Trying replacements in a nanobody against ribosome-binding factor A

The target is ribosome-binding factor A from a Tissierellia bacterium.

Target sequence: MSDKRIRRIAEEIKKTVSSLILKDLKDPRIDQMASITHVEVSRDYSIAKIYVSTFDQDLMEGTVDGLNSAKGFIKRELSKDLKLRIMPDLIFLSDDSIAKSFELYDILNKVQKEEK

Starting nanobody, the binder, numbered straight along its chain: QVQLVETGGGLVQAGGSLRLSCAASGRTFSILYVAWFRQAPGTEREFVALINLGGGAKYADSVKGRFVISRDNDKNMAYLQMNSLKSEDTAIYYCGAVVGRSGYGYDDERGYDYWGQGTQVTVSS

The two are predicted to dock like this:
Amino acid sequence: MSDKRIRRIAEEIKKTVSSLILKDLKDPRIDQMASITHVEVSRDYSIAKIYVSTFDQDLMEGTVDGLNSAKGFIKRELSKDLKLRIMPDLIFLSDDSIAKSFELYDILNKVQKEEK
Amino acid sequence: QVQLVETGGGLVQAGGSLRLSCAASGRTFSILYVAWFRQAPGTEREFVALINLGGGAKYADSVKGRFVISRDNDKNMAYLQMNSLKSEDTAIYYCGAVVGRSGYGYDDERGYDYWGQGTQVTVSS
Repeated sequence: MSDKRIRRIAEEIKKTVSSLILKDLKDPRIDQMASITHVEVSRDYSIAKIYVSTFDQDLMEGTVDGLNSAKGFIKRELSKDLKLRIMPDLIFLSDDSIAKSFELYDILNKVQKEEK
Repeated sequence: QVQLVETGGGLVQAGGSLRLSCAASGRTFSILYVAWFRQAPGTEREFVALINLGGGAKYADSVKGRFVISRDNDKNMAYLQMNSLKSEDTAIYYCGAVVGRSGYGYDDERGYDYWGQGTQVTVSS
């Protein structure tokens, strides 16, 4: 069990999922410009948590729901490229850290403006 | 704050090529959605191309197959490779960037928070 293998699996998941969002996933709930920010693979390889950013923040919930609904298709596509004996279960999640950083920036700018 | 500077504009003959660069400073470039827009005199700023965080791209119909947007997150750079240039491509080209925004499509300039000052591209016949 090496950290190298976990990182390789995570990178391949990120690469394949990013390509599928752009080219193959047609669910209208999914932001076509959605990006994978990072992937966390459990030490036993049973679960991969896949964190998602969207261009349009209003589409975040629909994007996450659409990707989770498509996880069966995504796993089949991964198995073509990622030659693992065990395919992890996929969990798509919103990446709150990016949204939170942006929200705090907007609040600080508003406060600074109003004090003038 | 993110500062953006476009370079690579100039005069080129129709059918020629140019490569525009967008250098970013300030915040981590790798979290930015980056786009190119252009504006000819007397027109509104129009969408050209967008690149997401992972390198996925969308293009305006007028430039598909001729322009390629790319990024190098290690160098904090985005690029627009423009091939088979036409006189209709003459404009000031702007790079724009955003972390993310509610209520605007990627082809709407109001969806972007940061802009460069632009670089002139002139295509002669």

All structures and outcomes here are computed predictions, and none has been checked by experiment.

The first trial makes the replacement N52L in the binder's CDR2 loop. Asn52 rests against the target's Met33 and hydrogen-bonds to the backbone of its Ala34. Of the two, the running best (for now the starting design) and the N52L variant, the better predicted binder is the running best. The variant cannot be placed reliably on the target, so its contacts are unknown. Leucine is close to asparagine in size but has no amide, which suggests that the backbone hydrogen bond matters. Asn52 stays.

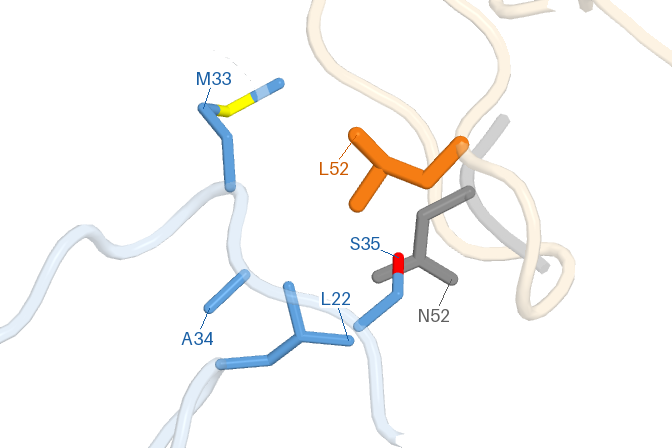
N52L beside the target's Met33, Ala34 and Ser35, with the old side chain in gray, the new one in orange and target residues in blue. Only one of the repeated predictions is pictured each time, with dashes for its possible hydrogen bonds; the description keeps to bonds found in a majority of the models.

The second trial is Y33H, in CDR1. The binder's Tyr33 lies against the target's Thr54 and Phe55, and hydrogen-bonds to the side chain of Ser53 and the backbone of Ser53 and Phe55. Judged against the running best, the variant's predicted hold on the target is looser. No trustworthy arrangement of the complex emerges. Histidine is also a polar ring, but it is shorter and probably cannot reach the same partners. Tyr33 is kept.

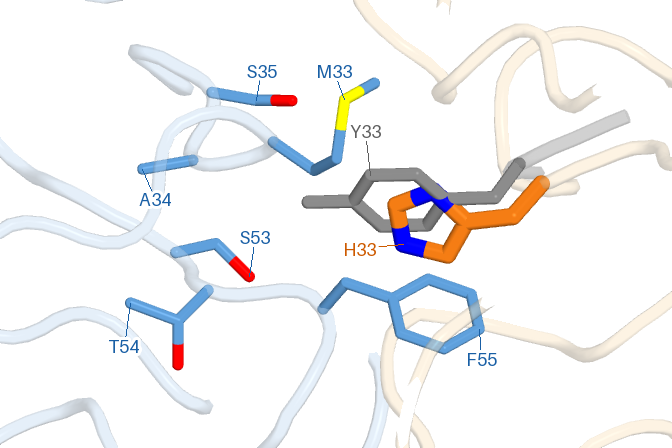
Y33H with the target's Ser35, Ser53, Thr54 and Phe55.

The third trial, N52F, returns to the binder asparagine that meets the target's Met33 and Ala34. N52F is expected to lower affinity for the target sharply, and the variant's position on the target is uncertain. Phenylalanine gives up the hydrogen bond, as leucine does, and its ring may also be too bulky for a site so near the target's backbone. It is dropped.

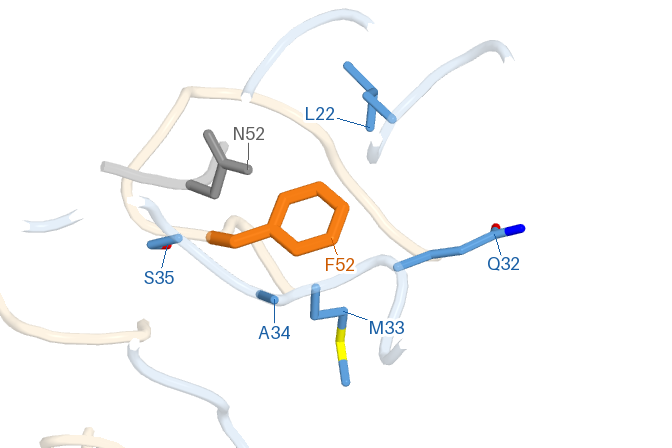
N52F with the target's Gln32, Met33, Ala34 and Ser35.

The fourth trial is G54N, in CDR2, where the binder's Gly54 only grazes the target's Ser35. With G54N, predicted affinity improves greatly over the running best. Asn54 fits against the target's Ser18, Ser35 and Ile36, and hydrogen-bonds to Ser18 in a helix and to the backbone of Ile36 in a strand. Elsewhere, the binder's Ile31 meets the target's Phe102, its Ser102 meets Phe55, and its Arg101 forms a salt bridge with Glu103. The amide seems to satisfy polar groups that glycine leaves unused, and may steady the whole interface. This variant becomes the running best.

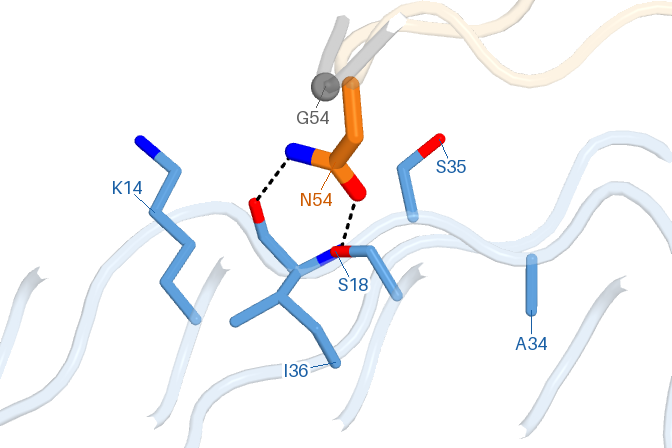
G54N with the target's Ser18, Ser35 and Ile36.

The fifth trial, N54M, changes that same binder asparagine, which links the target's Ser18 and Ile36. Of the running best and the N54M variant, the better predicted binder is the running best, by a wide margin. Met54 leans on the target's Lys14 and Ser35 but forms no hydrogen bonds. The binder's Tyr33 also loses its bond to the side chain of Ser53, and its Ser102 loses a backbone bond with Gln57. Simply filling the space appears to be no substitute for polar pairing, and Asn54 remains.

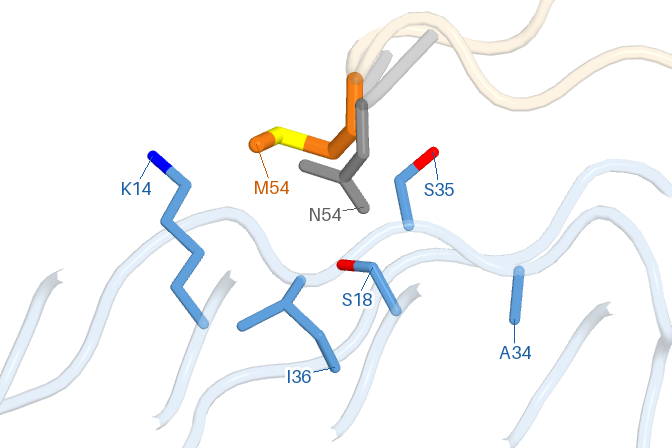
N54M with the target's Lys14, Ser18, Ser35 and Ile36.

The sixth trial is N54D, again at the binder residue that bonds to the target's Ser18 and Ile36. Judged against the running best, this variant's modelled hold is looser. Asp54 keeps hydrogen bonds to both partners, but fits closely only against Ser35. The binder's Tyr33 loses a bond to Ser35, and its Ser102 loses backbone bonds with Phe55 and Gln57. Aspartate has asparagine's shape, but it is charged and its side chain cannot donate a hydrogen bond, so the site probably prefers a neutral amide. The running best is unchanged.

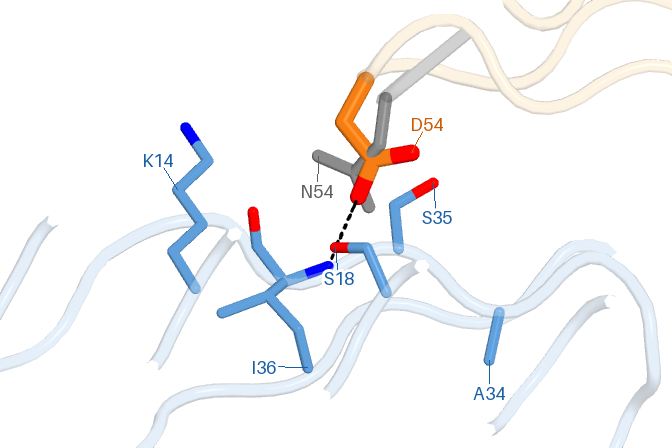
N54D with the target's Ser18, Ser35 and Ile36.

The seventh trial is N52A. In the running best, the binder's Asn52 sits against the target's Met33 and hydrogen-bonds to the backbone of Met33 and Ala34. N52A is expected to lower affinity steeply. Ala52 still touches Met33, but the bonds are gone. The binder's Tyr33 and Asn54 find new backbone partners in Met33 and Gln32, while Tyr33 lets go of Ser35 and the Ser53 backbone, and the binder's Ile31 leaves Phe102. Small, medium and large nonpolar side chains all fare worse at position 52, which points to the missing amide as the common cause. Asn52 is retained.

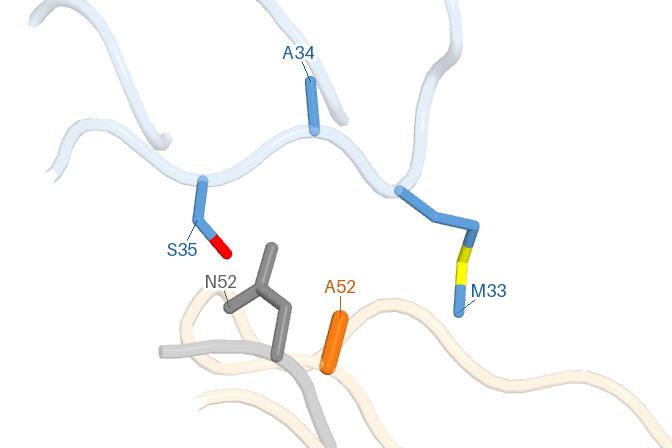
N52A with the target's Met33, Ala34 and Ser35.

The eighth trial is Y114D, at the end of CDR3, where the binder's Tyr114 hydrogen-bonds to the target's Asp106. With Y114D, predicted affinity stays about level with the running best. Asp114 makes no lasting contact with the target, so the lost bond was probably worth little, as is common for bonds exposed to water. With nothing gained, the replacement is not carried forward.

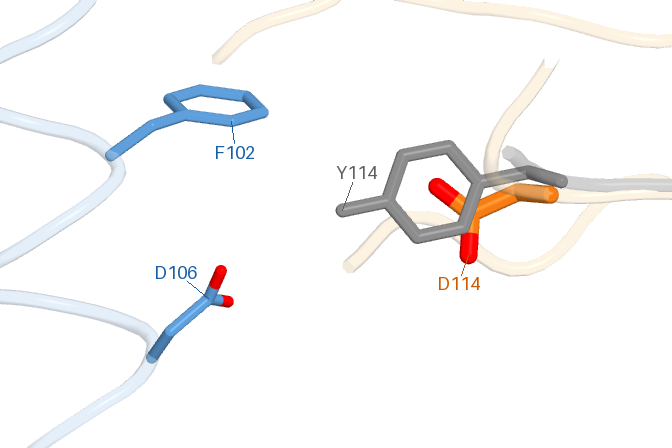
Y114D with the target's Phe102 and Asp106.

The ninth trial is Y104R, in CDR3. The binder's Tyr104 only brushes the target's Phe55. Of the running best and the Y104R variant, the better predicted binder is the variant. Arg104 makes just glancing contact with Phe55 and Asp56. Next to it, the backbone of the binder's Gly103 gains a hydrogen bond to Asp56, while the binder's Ser102 loses its backbone bonds with Phe55 and Gln57. A positive charge may suit a target loop with Asp56 in it and Asp58 close by, but no salt bridge appears and the contacts do not clearly explain the gain. Arg104 joins Asn54 in the running best.

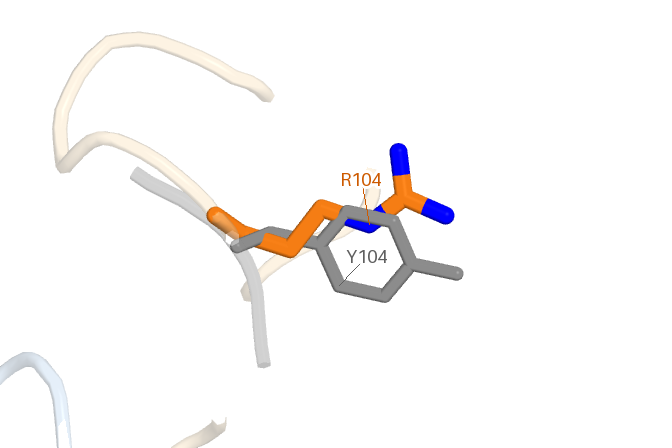
Y104R, with no target residue near enough to be drawn.

The tenth trial combines Y33M in CDR1 with V99I and G100A in CDR3. The binder's Tyr33 bonds to the target's Ser35, Ser53 and Phe55 and lies against Thr54 and Phe55. Its Val99 touches Ala99 and Phe102, and its Gly100 skims Thr54, Phe55 and Gln57. Judged against the running best, the variant's predicted hold is much looser. The binder's Met33 keeps only the contact with Phe55, Ile99 keeps only Phe102, and Ala100 adds little. The bond from Gly103 to the target's Asp56 disappears, along with contacts from the binder's Val2 to Phe102 and Lys58 to Gln32. The loss of tyrosine's hydrogen bonds is a plausible cause, but this trial cannot separate the three replacements. None is kept.

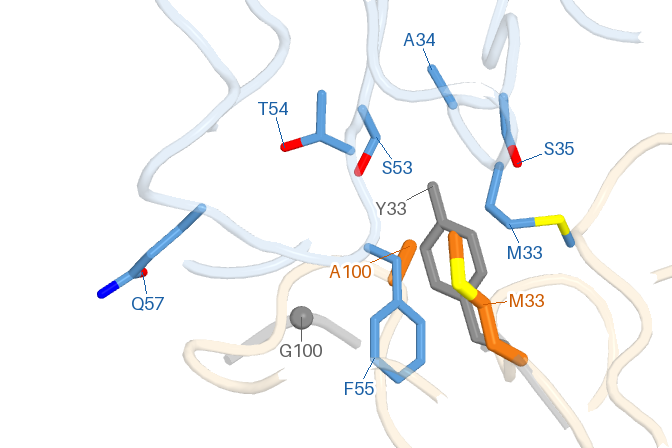
Y33M and G100A with the target's Ser35, Ser53, Thr54, Phe55 and Gln57.

The eleventh trial combines L53Y in CDR2 with V98L and Y114V in CDR3. The binder's Leu53 touches the target's Ser35 and bonds to it through its own backbone. Its Val98 rests on Phe55, and its Tyr114 now lies against Phe102. Together, the replacements are expected to raise affinity. Tyr53 keeps the backbone bond and reaches the target's Thr37, Leu98 stays on Phe55, and Val114 has no steady partner. The binder also shifts: its Leu32 meets Thr37 and its Tyr33 gains bonds to the backbone of Met33 and Ser35, while its Val2 and Thr28 leave the target's Phe102 and its Ile31 leaves Ile98. A closer fit along the target's Ser35 to Thr37 strand may outweigh those losses, though no single replacement can take the credit. All three enter the running best.

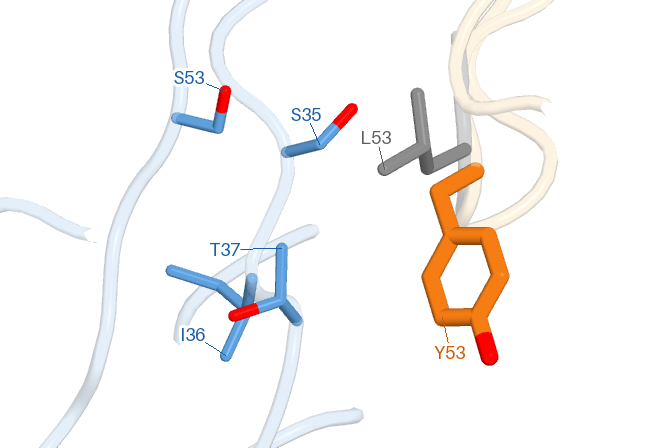
L53Y with the target's Ser35, Ile36 and Thr37.

The twelfth trial is Y33T. The binder's Tyr33 now nestles against the target's Met33, Thr54 and Phe55, with hydrogen bonds to the side chain of Ser35 and the backbone of Met33, Ser35, Ser53 and Phe55. With Y33T, predicted affinity falls far below that of the running best, and no dependable complex is found. Threonine has a hydroxyl too, but without the ring it presumably can neither fill the site nor carry that group far enough. Tyr33 stays.

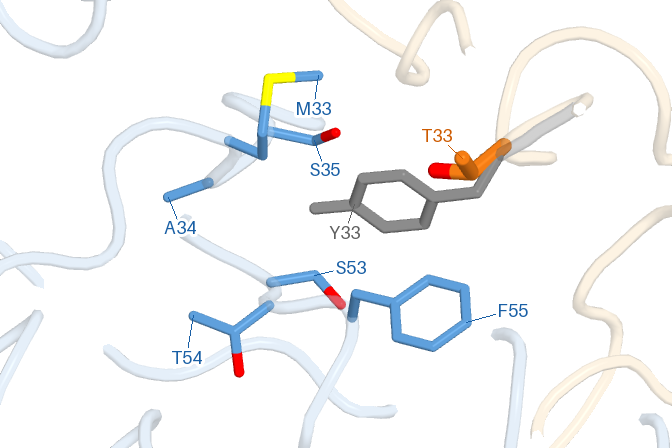
Y33T, laid onto the earlier design's pose, with the target's Met33, Ser35, Ser53 and Phe55.

The thirteenth trial makes Y33M alone, replacing the binder tyrosine that bridges the target's Met33 to Ser35 and Ser53 to Phe55 segments. Of the running best and the Y33M variant, the better predicted binder is the running best, by far. The methionine touches the target's Met33 and Phe55 but makes no hydrogen bonds, and the binder's Leu32 parts from Thr37. This replacement is thus costly by itself and may account for much of the loss in the tenth trial. Taken with histidine and threonine, it suggests that the site needs tyrosine's length, ring and hydroxyl together. The variant is set aside.

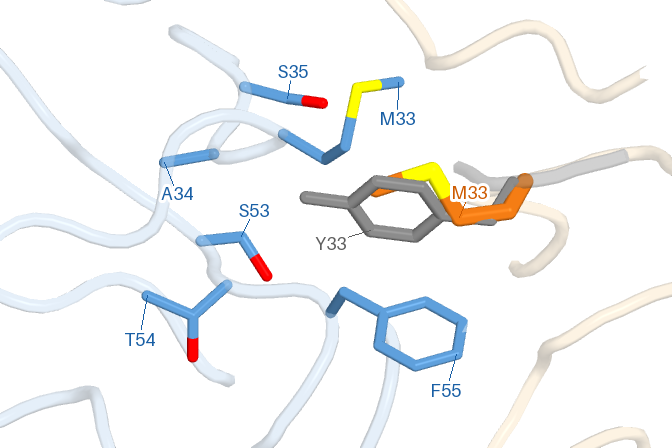
Y33M with the target's Met33, Ser35, Ser53 and Phe55.

The fourteenth trial combines S30G and L32T in CDR1 with Y112V in CDR3. The binder's Ser30 has no steady target contact, its Leu32 touches the target's Thr37, and its Tyr112 lies against Phe55. Judged against the running best, the variant's computed hold is far looser. Gly30 only grazes Ile98 and Phe102, Thr32 only grazes Ser35, Ser53 and Ile98, and Val112 no longer reaches Phe55. The binder's Asn54 gains contact with Ser35, but its Tyr33 loses bonds to Ser35 and Ser53. Smaller side chains may leave Thr37 and Phe55 less well covered and unsettle Tyr33, though the share of each replacement is unknown. All three are dropped.

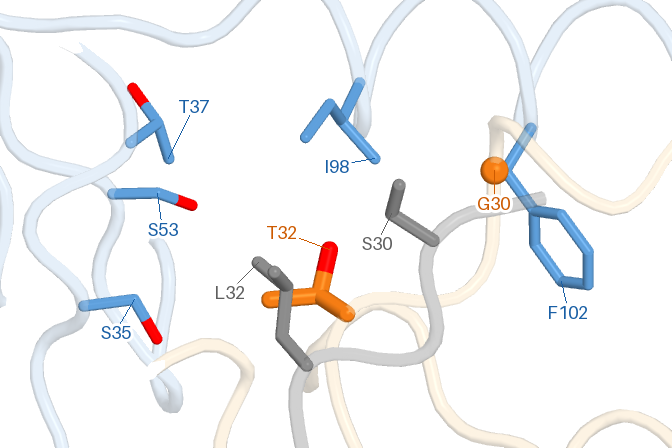
L32T and S30G with the target's Ser35, Thr37, Ser53, Ile98 and Phe102.

The fifteenth trial is R101K, in CDR3, where the binder's Arg101 rests against the target's Gln57. R101K is expected to leave affinity essentially intact. Lys101 makes the same contact, so either long, positively charged side chain seems to serve. The running best keeps Arg101.

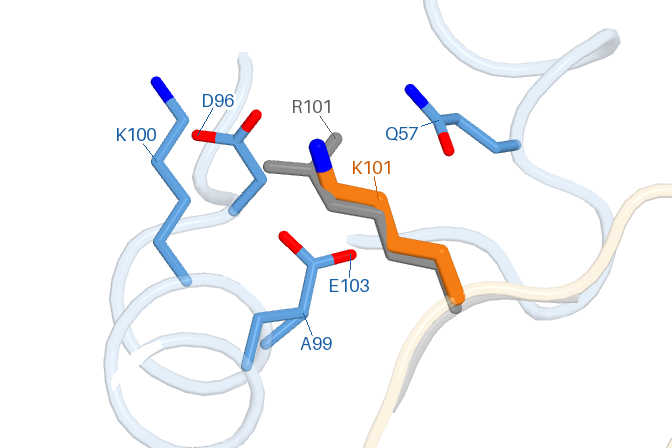
R101K with the target's Gln57, Asp96 and Glu103.

The best design overall is the one from the eleventh trial. It carries L53Y, G54N, V98L, Y104R and Y114V, has a confidently modelled interface, and is predicted to bind far better than the starting nanobody.

Final sequence: QVQLVETGGGLVQAGGSLRLSCAASGRTFSILYVAWFRQAPGTEREFVALINYNGGAKYADSVKGRFVISRDNDKNMAYLQMNSLKSEDTAIYYCGALVGRSGRGYDDERGYDVWGQGTQVTVSS

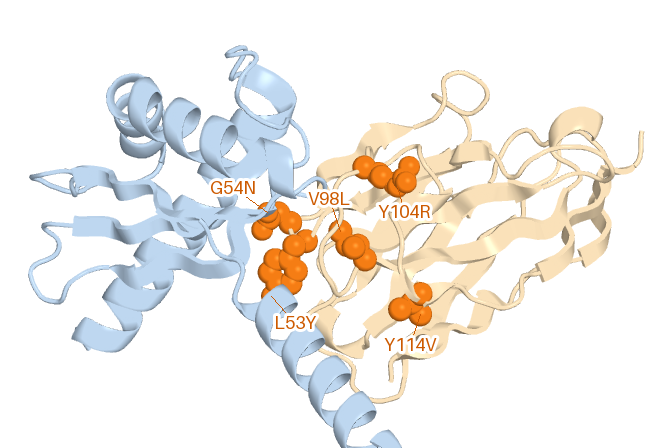
The whole final complex, with the target in pale blue, the binder in pale orange and the side chains that differ from the start as orange spheres.

Against this target, the predictions favor precise hydrogen bonding to exposed backbone, above all from the target's Met33 to Ile36 and from Ser53 to Phe55. Three binder positions carry it. Position 33 needs tyrosine to bridge the two segments, position 52 needs asparagine for the backbone of Met33 and Ala34, and position 54 does best with a neutral asparagine between Ser18 and Ile36.

Around that core, the favored design covers the target's Phe55 with large nonpolar or aromatic side chains from Leu98, Tyr106 and Tyr112, meets Thr37 with Leu32 and Tyr53, and flanks the target's Met33 with Leu50 and Lys58. None of these is tested alone, so their individual worth is less certain. Arginine is preferred to tyrosine at binder position 104, position 101 accepts arginine or lysine, and position 114 appears to need no target contact.

The predictions argue against nonpolar side chains at binder position 52, against glycine, methionine or aspartate at 54, against histidine, threonine or methionine at 33, and against shrinking positions 30, 32 and 112 together.